# Changing a minibinder against a MoaD/ThiS family protein

Target, a MoaD/ThiS family protein: MKVKVSYLGYIRVMLGKREEEVELKEGATLGDLLNMLSNKYGEAFRKEVYEPGLQDLKYGYGVIINGLLMARLQGLKTPLKEGDQIILTTLISGG

Starting binder, the first reference: SPEDEEMLRLLGRLFETAIATFIAVNAYGEKYGPEDEEIARNTKATRAALIALLEAVDDLINATEKRMQ

Modelled complex:
Amino acid sequence: MKVKVSYLGYIRVMLGKREEEVELKEGATLGDLLNMLSNKYGEAFRKEVYEPGLQDLKYGYGVIINGLLMARLQGLKTPLKEGDQIILTTLISGG
Amino acid sequence: SPEDEEMLRLLGRLFETAIATFIAVNAYGEKYGPEDEEIARNTKATRAALIALLEAVDDLINATEKRMQ
């Protein structure tokens, strides 16, 4: 299944792209997506997005799935589906 | 430049305000939307507009940072 990931804030600059399509296995969760992106982009992505231990998003980061914040869903266990639109964004300004 | 640094502070505040508004609209729609179709429709439209606003502000932040070479 394919999903669209959009990037807002510093992560957009760090990755050098506004958005991308990502292919996932059927039944994949938000956590699976972020793990895949972590493997694709490496340590810089993990340090920017996760708290140490890689079990929670870093303070001030949020994910919007089809217009809804992940905290209003099942968090990292939120199941994804074909055509989902995911926004990974800082929730606080860097300046 | 000092003008560009001030612009980034203002855009950052605008981004944070838009995020706070988006969070509030999500909460309002979750609470009242199931009981009122007009509220559900209007909050859905408002969320879409706020996402567009966030994208536009982010574009301005990036453009300002690019100027600050």
């Amino acid at each position: 299944m394919k999903v669209k990931v959009s990037y807002l804030g510093y992560i957009r600059v760090m990755l050098g792209k506004r958005e991308e399509e990502v292919e996932l296995k059927e039944g994949a969760t938000l956590g699976d997506l972020l793990n895949m992106l972590s493997n694709k982009y490496g340590e810089a992505f993990r340090k920017e997005v996760y708290e140490p231990g890689l079990q929670d998003l870093k303070y001030g980061y949020g994910v919007i799935i089809n217009g809804l914040l992940m905290a209003r869903l099942q968090g990292l266990k939120t199941p994804l589906k074909e055509g989902d639109q995911i926004i990974l964004t800082t929730l606080i300004s860097g300046g | 430049s000092p003008e560009d640094e001030e612009m980034l502070r203002l855009l950052g505040r605008l981004f944070e305000t838009a995020i706070a508004t988006f969070i509030a609209v999500n909460a309002y729609g979750e609470k009242y939307g199931p009981e009122d179709e007009e509220i559900a429709r209007n909050t859905k439209a408002t969320r879409a507009a706020l996402i567009a606003l966030l994208e536009a502000v982010d574009d301005l932040i990036n453009a300002t940072e690019k100027r600050m070479q």

All structures and binding outcomes here are computed predictions, not laboratory measurements.

## D to Q at position 59

Assume D becomes Q at position 59, in the binder's second helix. Is binding predicted to drop?

Result: Yes, it is predicted to drop, and the reference stands. D59 forms salt bridges with the target's R12 and R18, whereas the mutant cannot be placed reliably on the target. Glutamine is polar but neutral, which suggests that these arginines need a negative partner.

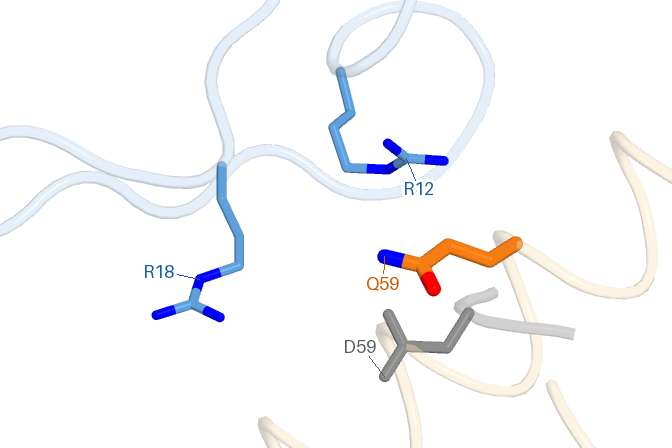
D (gray) to Q (orange) at binder position 59, with the target's R12 and R18 in blue. Throughout, dashed lines are the polar contacts of just the one model drawn; the discussion ignores those that don't recur across predictions.

## E to V at position 16

How does E to V at position 16, in the first helix, alter the way the binder recognises the target?

Result: Predicted recognition worsens, so E16 stays. The glutamate rests against the target's loop residue S93 and hydrogen-bonds to it. Valine's short, nonpolar side chain cannot make that bond, which may be why the mutant's binding mode is uncertain.

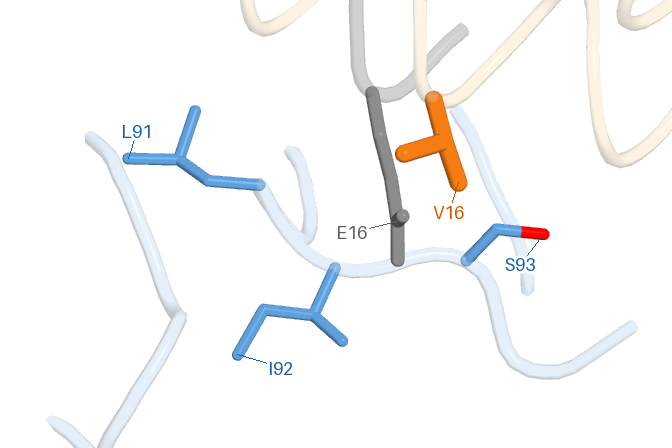
E to V at position 16, beside the target's L91, I92 and S93.

## D to E at position 58

Is binding better after D to E at position 58, in the binder's second helix, or not?

Result: It is predicted to be worse, and the change is dropped. D58 lies against the target's L8, hydrogen-bonds to the backbone of G9 and forms a salt bridge with R12. Glutamate keeps the charge, yet no dependable complex emerges. Its extra carbon probably pushes the carboxylate out of position.

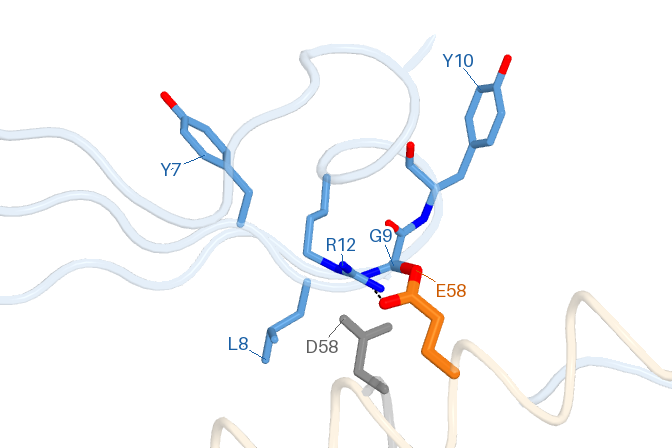
D to E at position 58, near the target's L8, G9 and R12.

## D to L at position 59

True or false: D to L at position 59 makes the design a weaker binder.

Result: True, it is predicted to be weaker, and D59 remains. Leucine branches much as aspartate does, but cannot form the salt bridges to the target's R12 and R18. The mutant has no clear docking position, so a similar shape seems a poor substitute for charge.

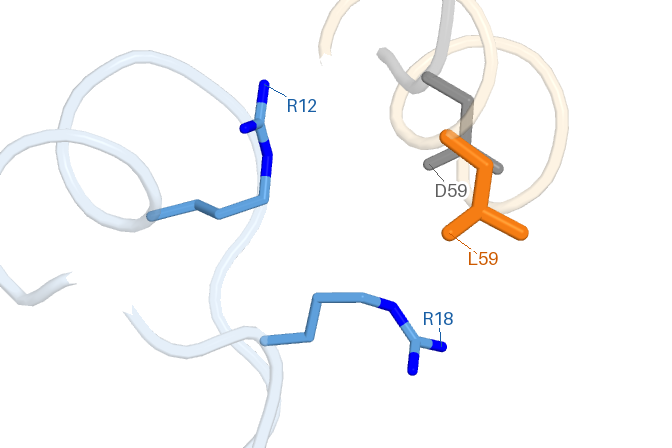
D to L at position 59, with the target's R12 and R18.

## D to Y at position 59

Suppose the binder carries D to Y at position 59. Is binding expected to fall?

Result: Yes, it is expected to fall, leaving the reference unchanged. An aromatic ring can stack against arginine, but no trustworthy arrangement shows that here. Tyrosine presumably fails to make up for the salt bridges that D59 forms with the target's R12 and R18.

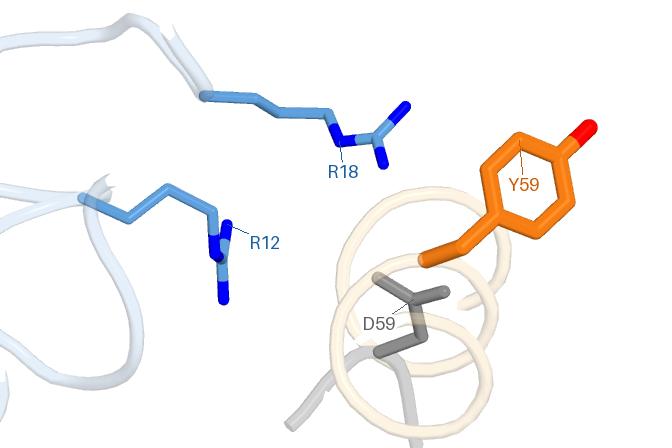
D to Y at position 59, alongside the target's R12 and R18.

## E to R at position 65

How does E to R at position 65, late in the binder's second helix, affect recognition?

Result: Predicted recognition improves, and this mutant becomes the reference. E65 only grazes the target's V13, and R65 only grazes G95, the target's last residue. Such faint contacts do not explain the gain.

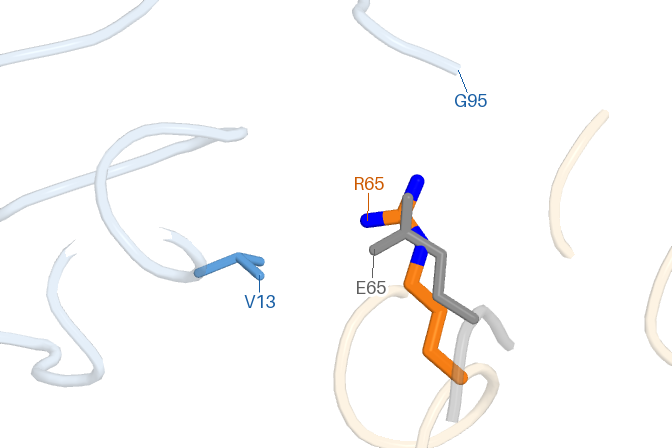
E to R at position 65, with the target's V13 and G95.

## E to D at position 55

Is binding better or not after E to D at position 55, in the binder's second helix?

Result: It is predicted to be far worse, so the change is discarded. E55 makes only glancing contact with the target's L8, R18 and I87, and with aspartate the binder's placement becomes doubtful. The charge is the same, so the shorter side chain may offer too little reach and nonpolar surface for this patch.

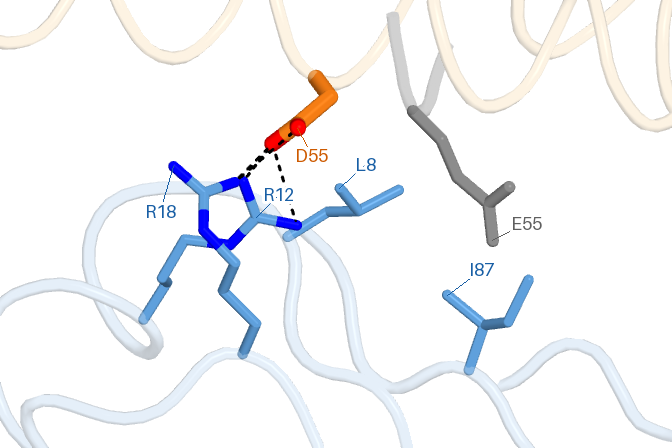
E to D at position 55, near the target's L8, R18 and I87.

## F to H at position 22

True or false: F to H at position 22, in the binder's first helix, weakens binding.

Result: True, predicted binding is much weaker, and F22 is kept. Its ring sits against the target's I64, on a strand, and L69, in a loop. The mutant yields no convincing complex, probably because the smaller, more polar histidine ring suits this hydrophobic surface poorly.

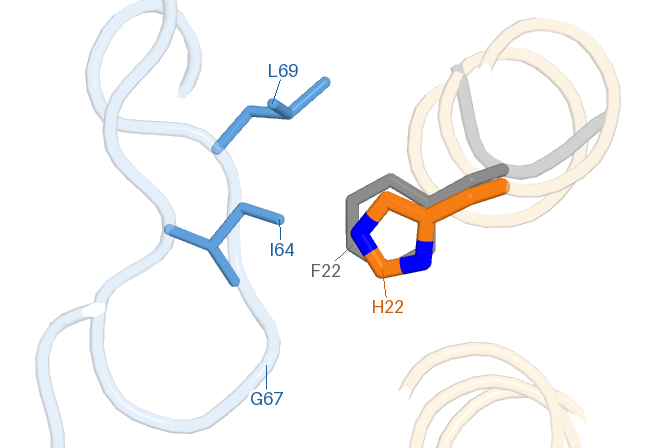
F to H at position 22, overlaid on the reference's pose, with the target's I64, G67 and L69.

## I to M at position 19

Assume I to M is introduced at position 19, in the binder's first helix. Is binding predicted to drop?

Result: No, it is predicted to rise, and M19 joins R65 in the reference. Both isoleucine and methionine press against the target's L91, so the main partner is unchanged. The longer, more flexible methionine may simply fit that surface better.

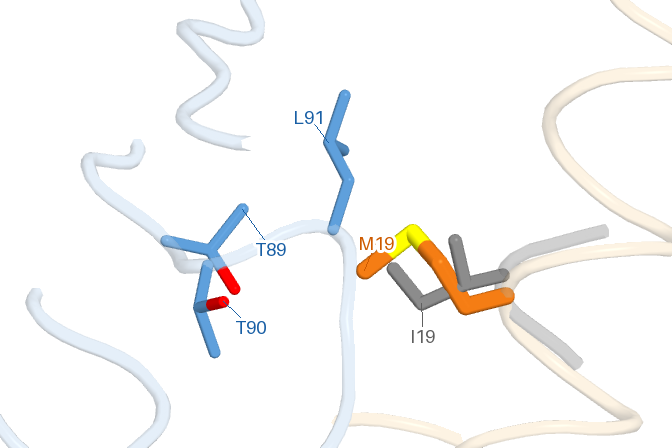
I to M at position 19, beside the target's T89, T90 and L91.

## N to Y at position 26

What does N to Y at position 26, in the binder's first helix, do to recognition?

Result: Predicted recognition worsens, and N26 stays. Both residues contact the target's L69 and hydrogen-bond to its backbone. Tyrosine also reaches the target's L68 and R72, and the binder's E30 gains a salt bridge to R72. However, the binder's R47 and I51 lose their packing against the target's L68 and G67, respectively. The bulky ring seems to add contacts at the second helix's expense.

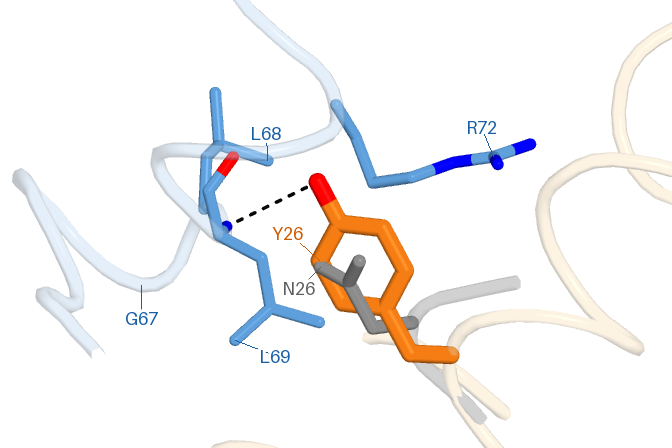
N to Y at position 26, with the target's L68, L69 and R72.

## M to N at position 19

Is binding better after M to N at binder position 19, or not?

Result: It is computed to be far worse, so M19 remains. Asparagine still contacts the target's L91 and adds a hydrogen bond to the backbone of T90. Elsewhere, the binder's F22 loses its packing with the target's L69, as does R47 with L68. The new bond apparently cannot replace a long hydrophobic side chain.

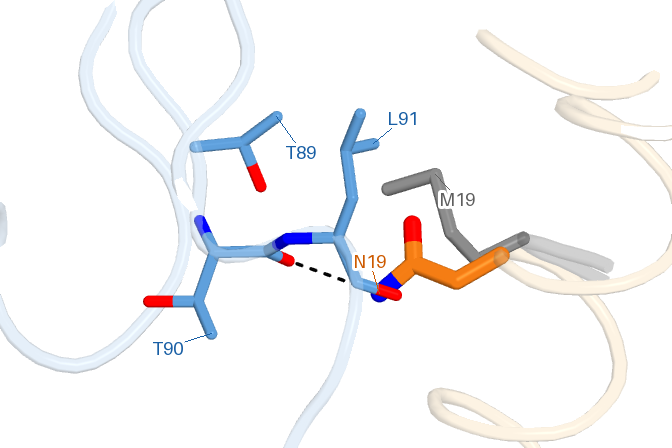
M to N at position 19, near the target's T89, T90 and L91.

## F to R at position 15

True or false: F to R at position 15, in the first helix, gives a weaker binder.

Result: True, it is predicted to be far weaker, and the reference holds. F15 brushes the target's L8, T89, T90 and S93, while arginine hydrogen-bonds to T89 and the backbone of T90. The binder shifts, picking up other contacts, but its F22 and N26 lose their hold on the target's L69. Satisfying the arginine may pull the binder out of a better arrangement.

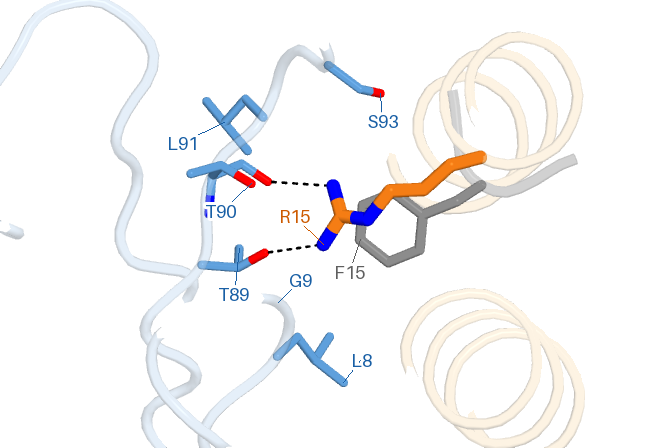
F to R at position 15, with the target's L8, T89, T90 and S93.

## L to F at position 54

Suppose L becomes F at position 54, in the binder's second helix. Is binding predicted to drop?

Result: Yes, the predicted drop is large, and L54 is retained. Either side chain only skims the target's L8. The binder's E30 gains a salt bridge to the target's R72, while I51 loses its packing against the target's G67. The ring may crowd its neighbours, but these contacts hardly account for so large a loss.

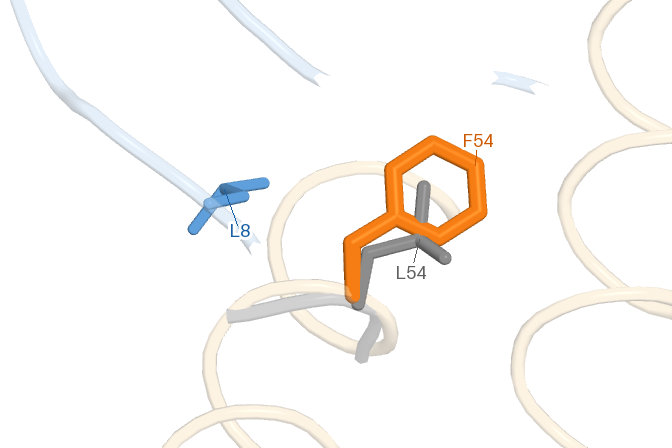
L to F at position 54, beside the target's L8.

## F to H at position 15

How does F to H at position 15 alter the way the binder recognises the target?

Result: Predicted recognition worsens sharply, so F15 stays. In place of phenylalanine's light, scattered contacts, histidine settles against the target's S93. The binder's E30 gains contact with the target's R72, but I51 and N62 lose their packing with the target's G67 and R12, respectively. Together with the arginine mutant, this suggests that position 15 prefers a nonpolar side chain.

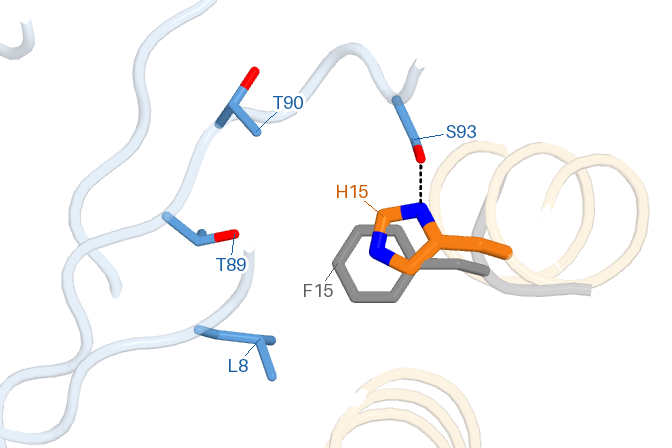
F to H at position 15, near the target's L8, T89, T90 and S93.

## M to V at position 19

Does M to V at binder position 19 make binding better, or not?

Result: Predicted binding is much worse, and M19 is kept. Valine still meets the target's L91, so the contacts alone do not explain the loss. Since methionine outranks isoleucine, asparagine and valine, the position probably needs length as well as hydrophobicity.

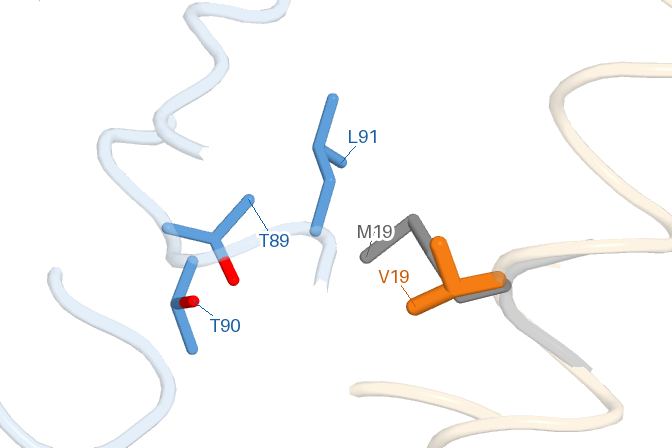
M to V at position 19, with the target's T89, T90 and L91.

## D to R at position 58

True or false: D to R at position 58 weakens the binder's hold on the target.

Result: True, predicted binding weakens greatly, and D58 remains. The aspartate engages the target's L8, G9 backbone and R12, whereas the mutant has no reliable bound position. Arginine is both longer and positive, so it likely overshoots the site and repels R12.

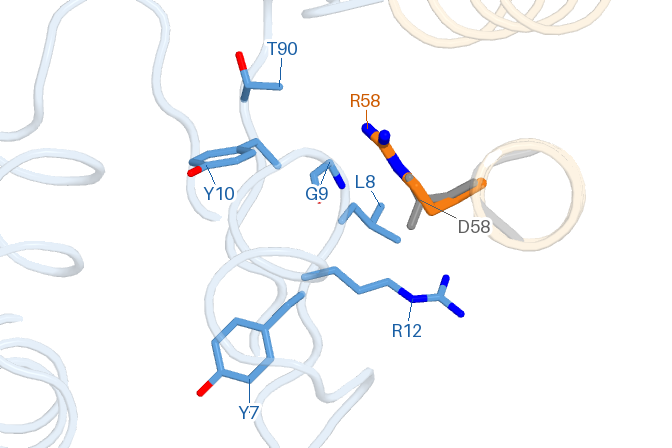
D to R at position 58, overlaid on the reference's pose, with the target's L8, G9 and R12.

## E to F at position 55

Assume E to F is introduced at binder position 55. Is binding expected to drop?

Result: No, it is expected to rise, and F55 enters the reference alongside M19 and R65. Where glutamate scarcely reaches the target's L8, R18 and I87, phenylalanine lies against all of them and S6 as well. The ring plausibly covers a largely nonpolar patch of the target's strands that an acid leaves underused.

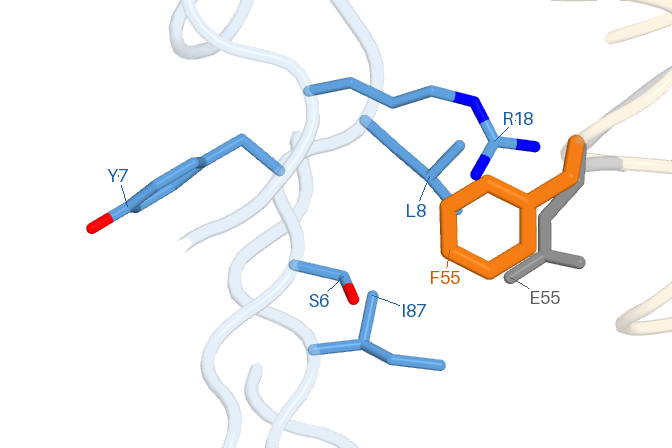
E to F at position 55, with the target's S6, L8, R18 and I87.

## F to Y at position 55

How does F to Y at binder position 55 affect recognition of the target?

Result: Modelled recognition worsens, so F55 stays. Tyrosine keeps the packing with the target's L8 and R18 but loses it with S6 and I87. The binder's I23 and L54 gain contacts, while its I51 and N62 lose them. The added hydroxyl may stop the ring from seating as well on this patch.

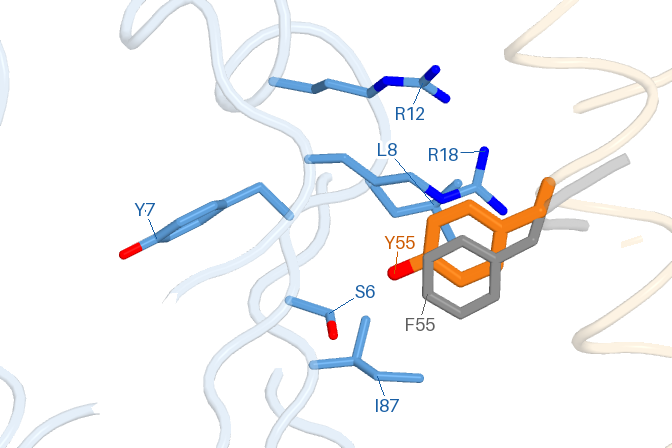
F to Y at position 55, near the target's S6, L8, R18 and I87.

## R to E at position 47

Is binding better after R to E at position 47, in the binder's second helix, or not?

Result: It is predicted to be far worse, and R47 is retained. Arginine hydrogen-bonds to the backbone of the target's G67 and lies along L68, while glutamate hardly reaches G67. The binder's N26 also loses its hydrogen bond to the target's L69, and I51 its packing with G67. This loop probably needs a long hydrogen-bond donor, which glutamate cannot supply.

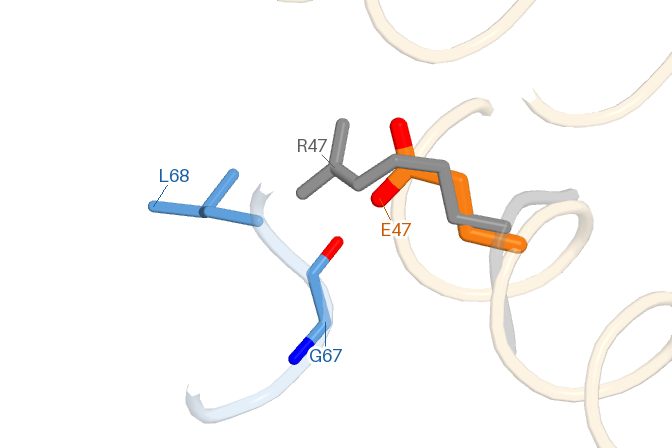
R to E at position 47, beside the target's G67 and L68.

## What this target wants from a binder

The best design overall carries I to M at position 19, E to F at position 55 and E to R at position 65. Its interface is modelled with confidence, and it is predicted to bind far better than the start.

Its sequence: SPEDEEMLRLLGRLFETAMATFIAVNAYGEKYGPEDEEIARNTKATRAALIALLFAVDDLINATRKRMQ

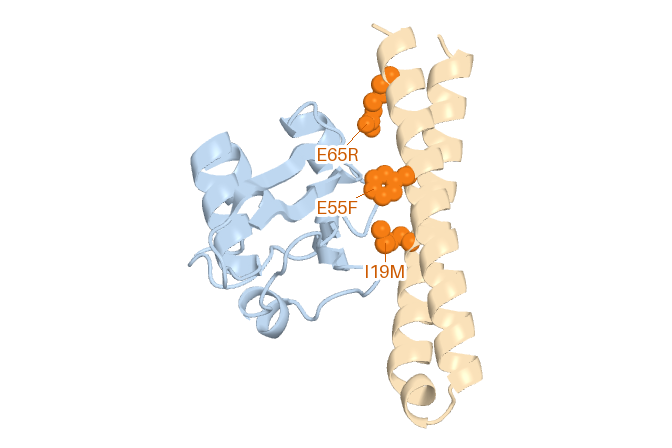
The whole final complex, with the target pale blue, the binder pale orange and the changed side chains M19, F55 and R65 as orange spheres.

The predictions favor aspartate at binder positions 58 and 59, facing the target's arginines. Position 59 appears to need negative charge for R12 and R18. Position 58 also seems to need a short side chain, to engage both R12 and the G9 backbone.

They favor hydrophobic side chains over the target's strands and adjoining loops. The binder's F15 covers the target's L8 and S93, M19 covers T89 and L91, F22 covers I64 and L69, and F55 covers S6, L8, R18 and I87. Around these, they favor hydrogen bonds from the binder's E16 to the target's S93, from N26 to the L69 backbone and from R47 to the G67 backbone. Arginine is preferred to glutamate at binder position 65, for no clear structural reason.

The predictions argue against more polar replacements for those hydrophobic residues, shorter side chains at 19 and 55, valine at 16, bulky rings at 26 and 54, and charge reversal at 47 or 58. They also warn against judging a change by the hydrogen bond or contact it adds without checking what the rest of the interface loses.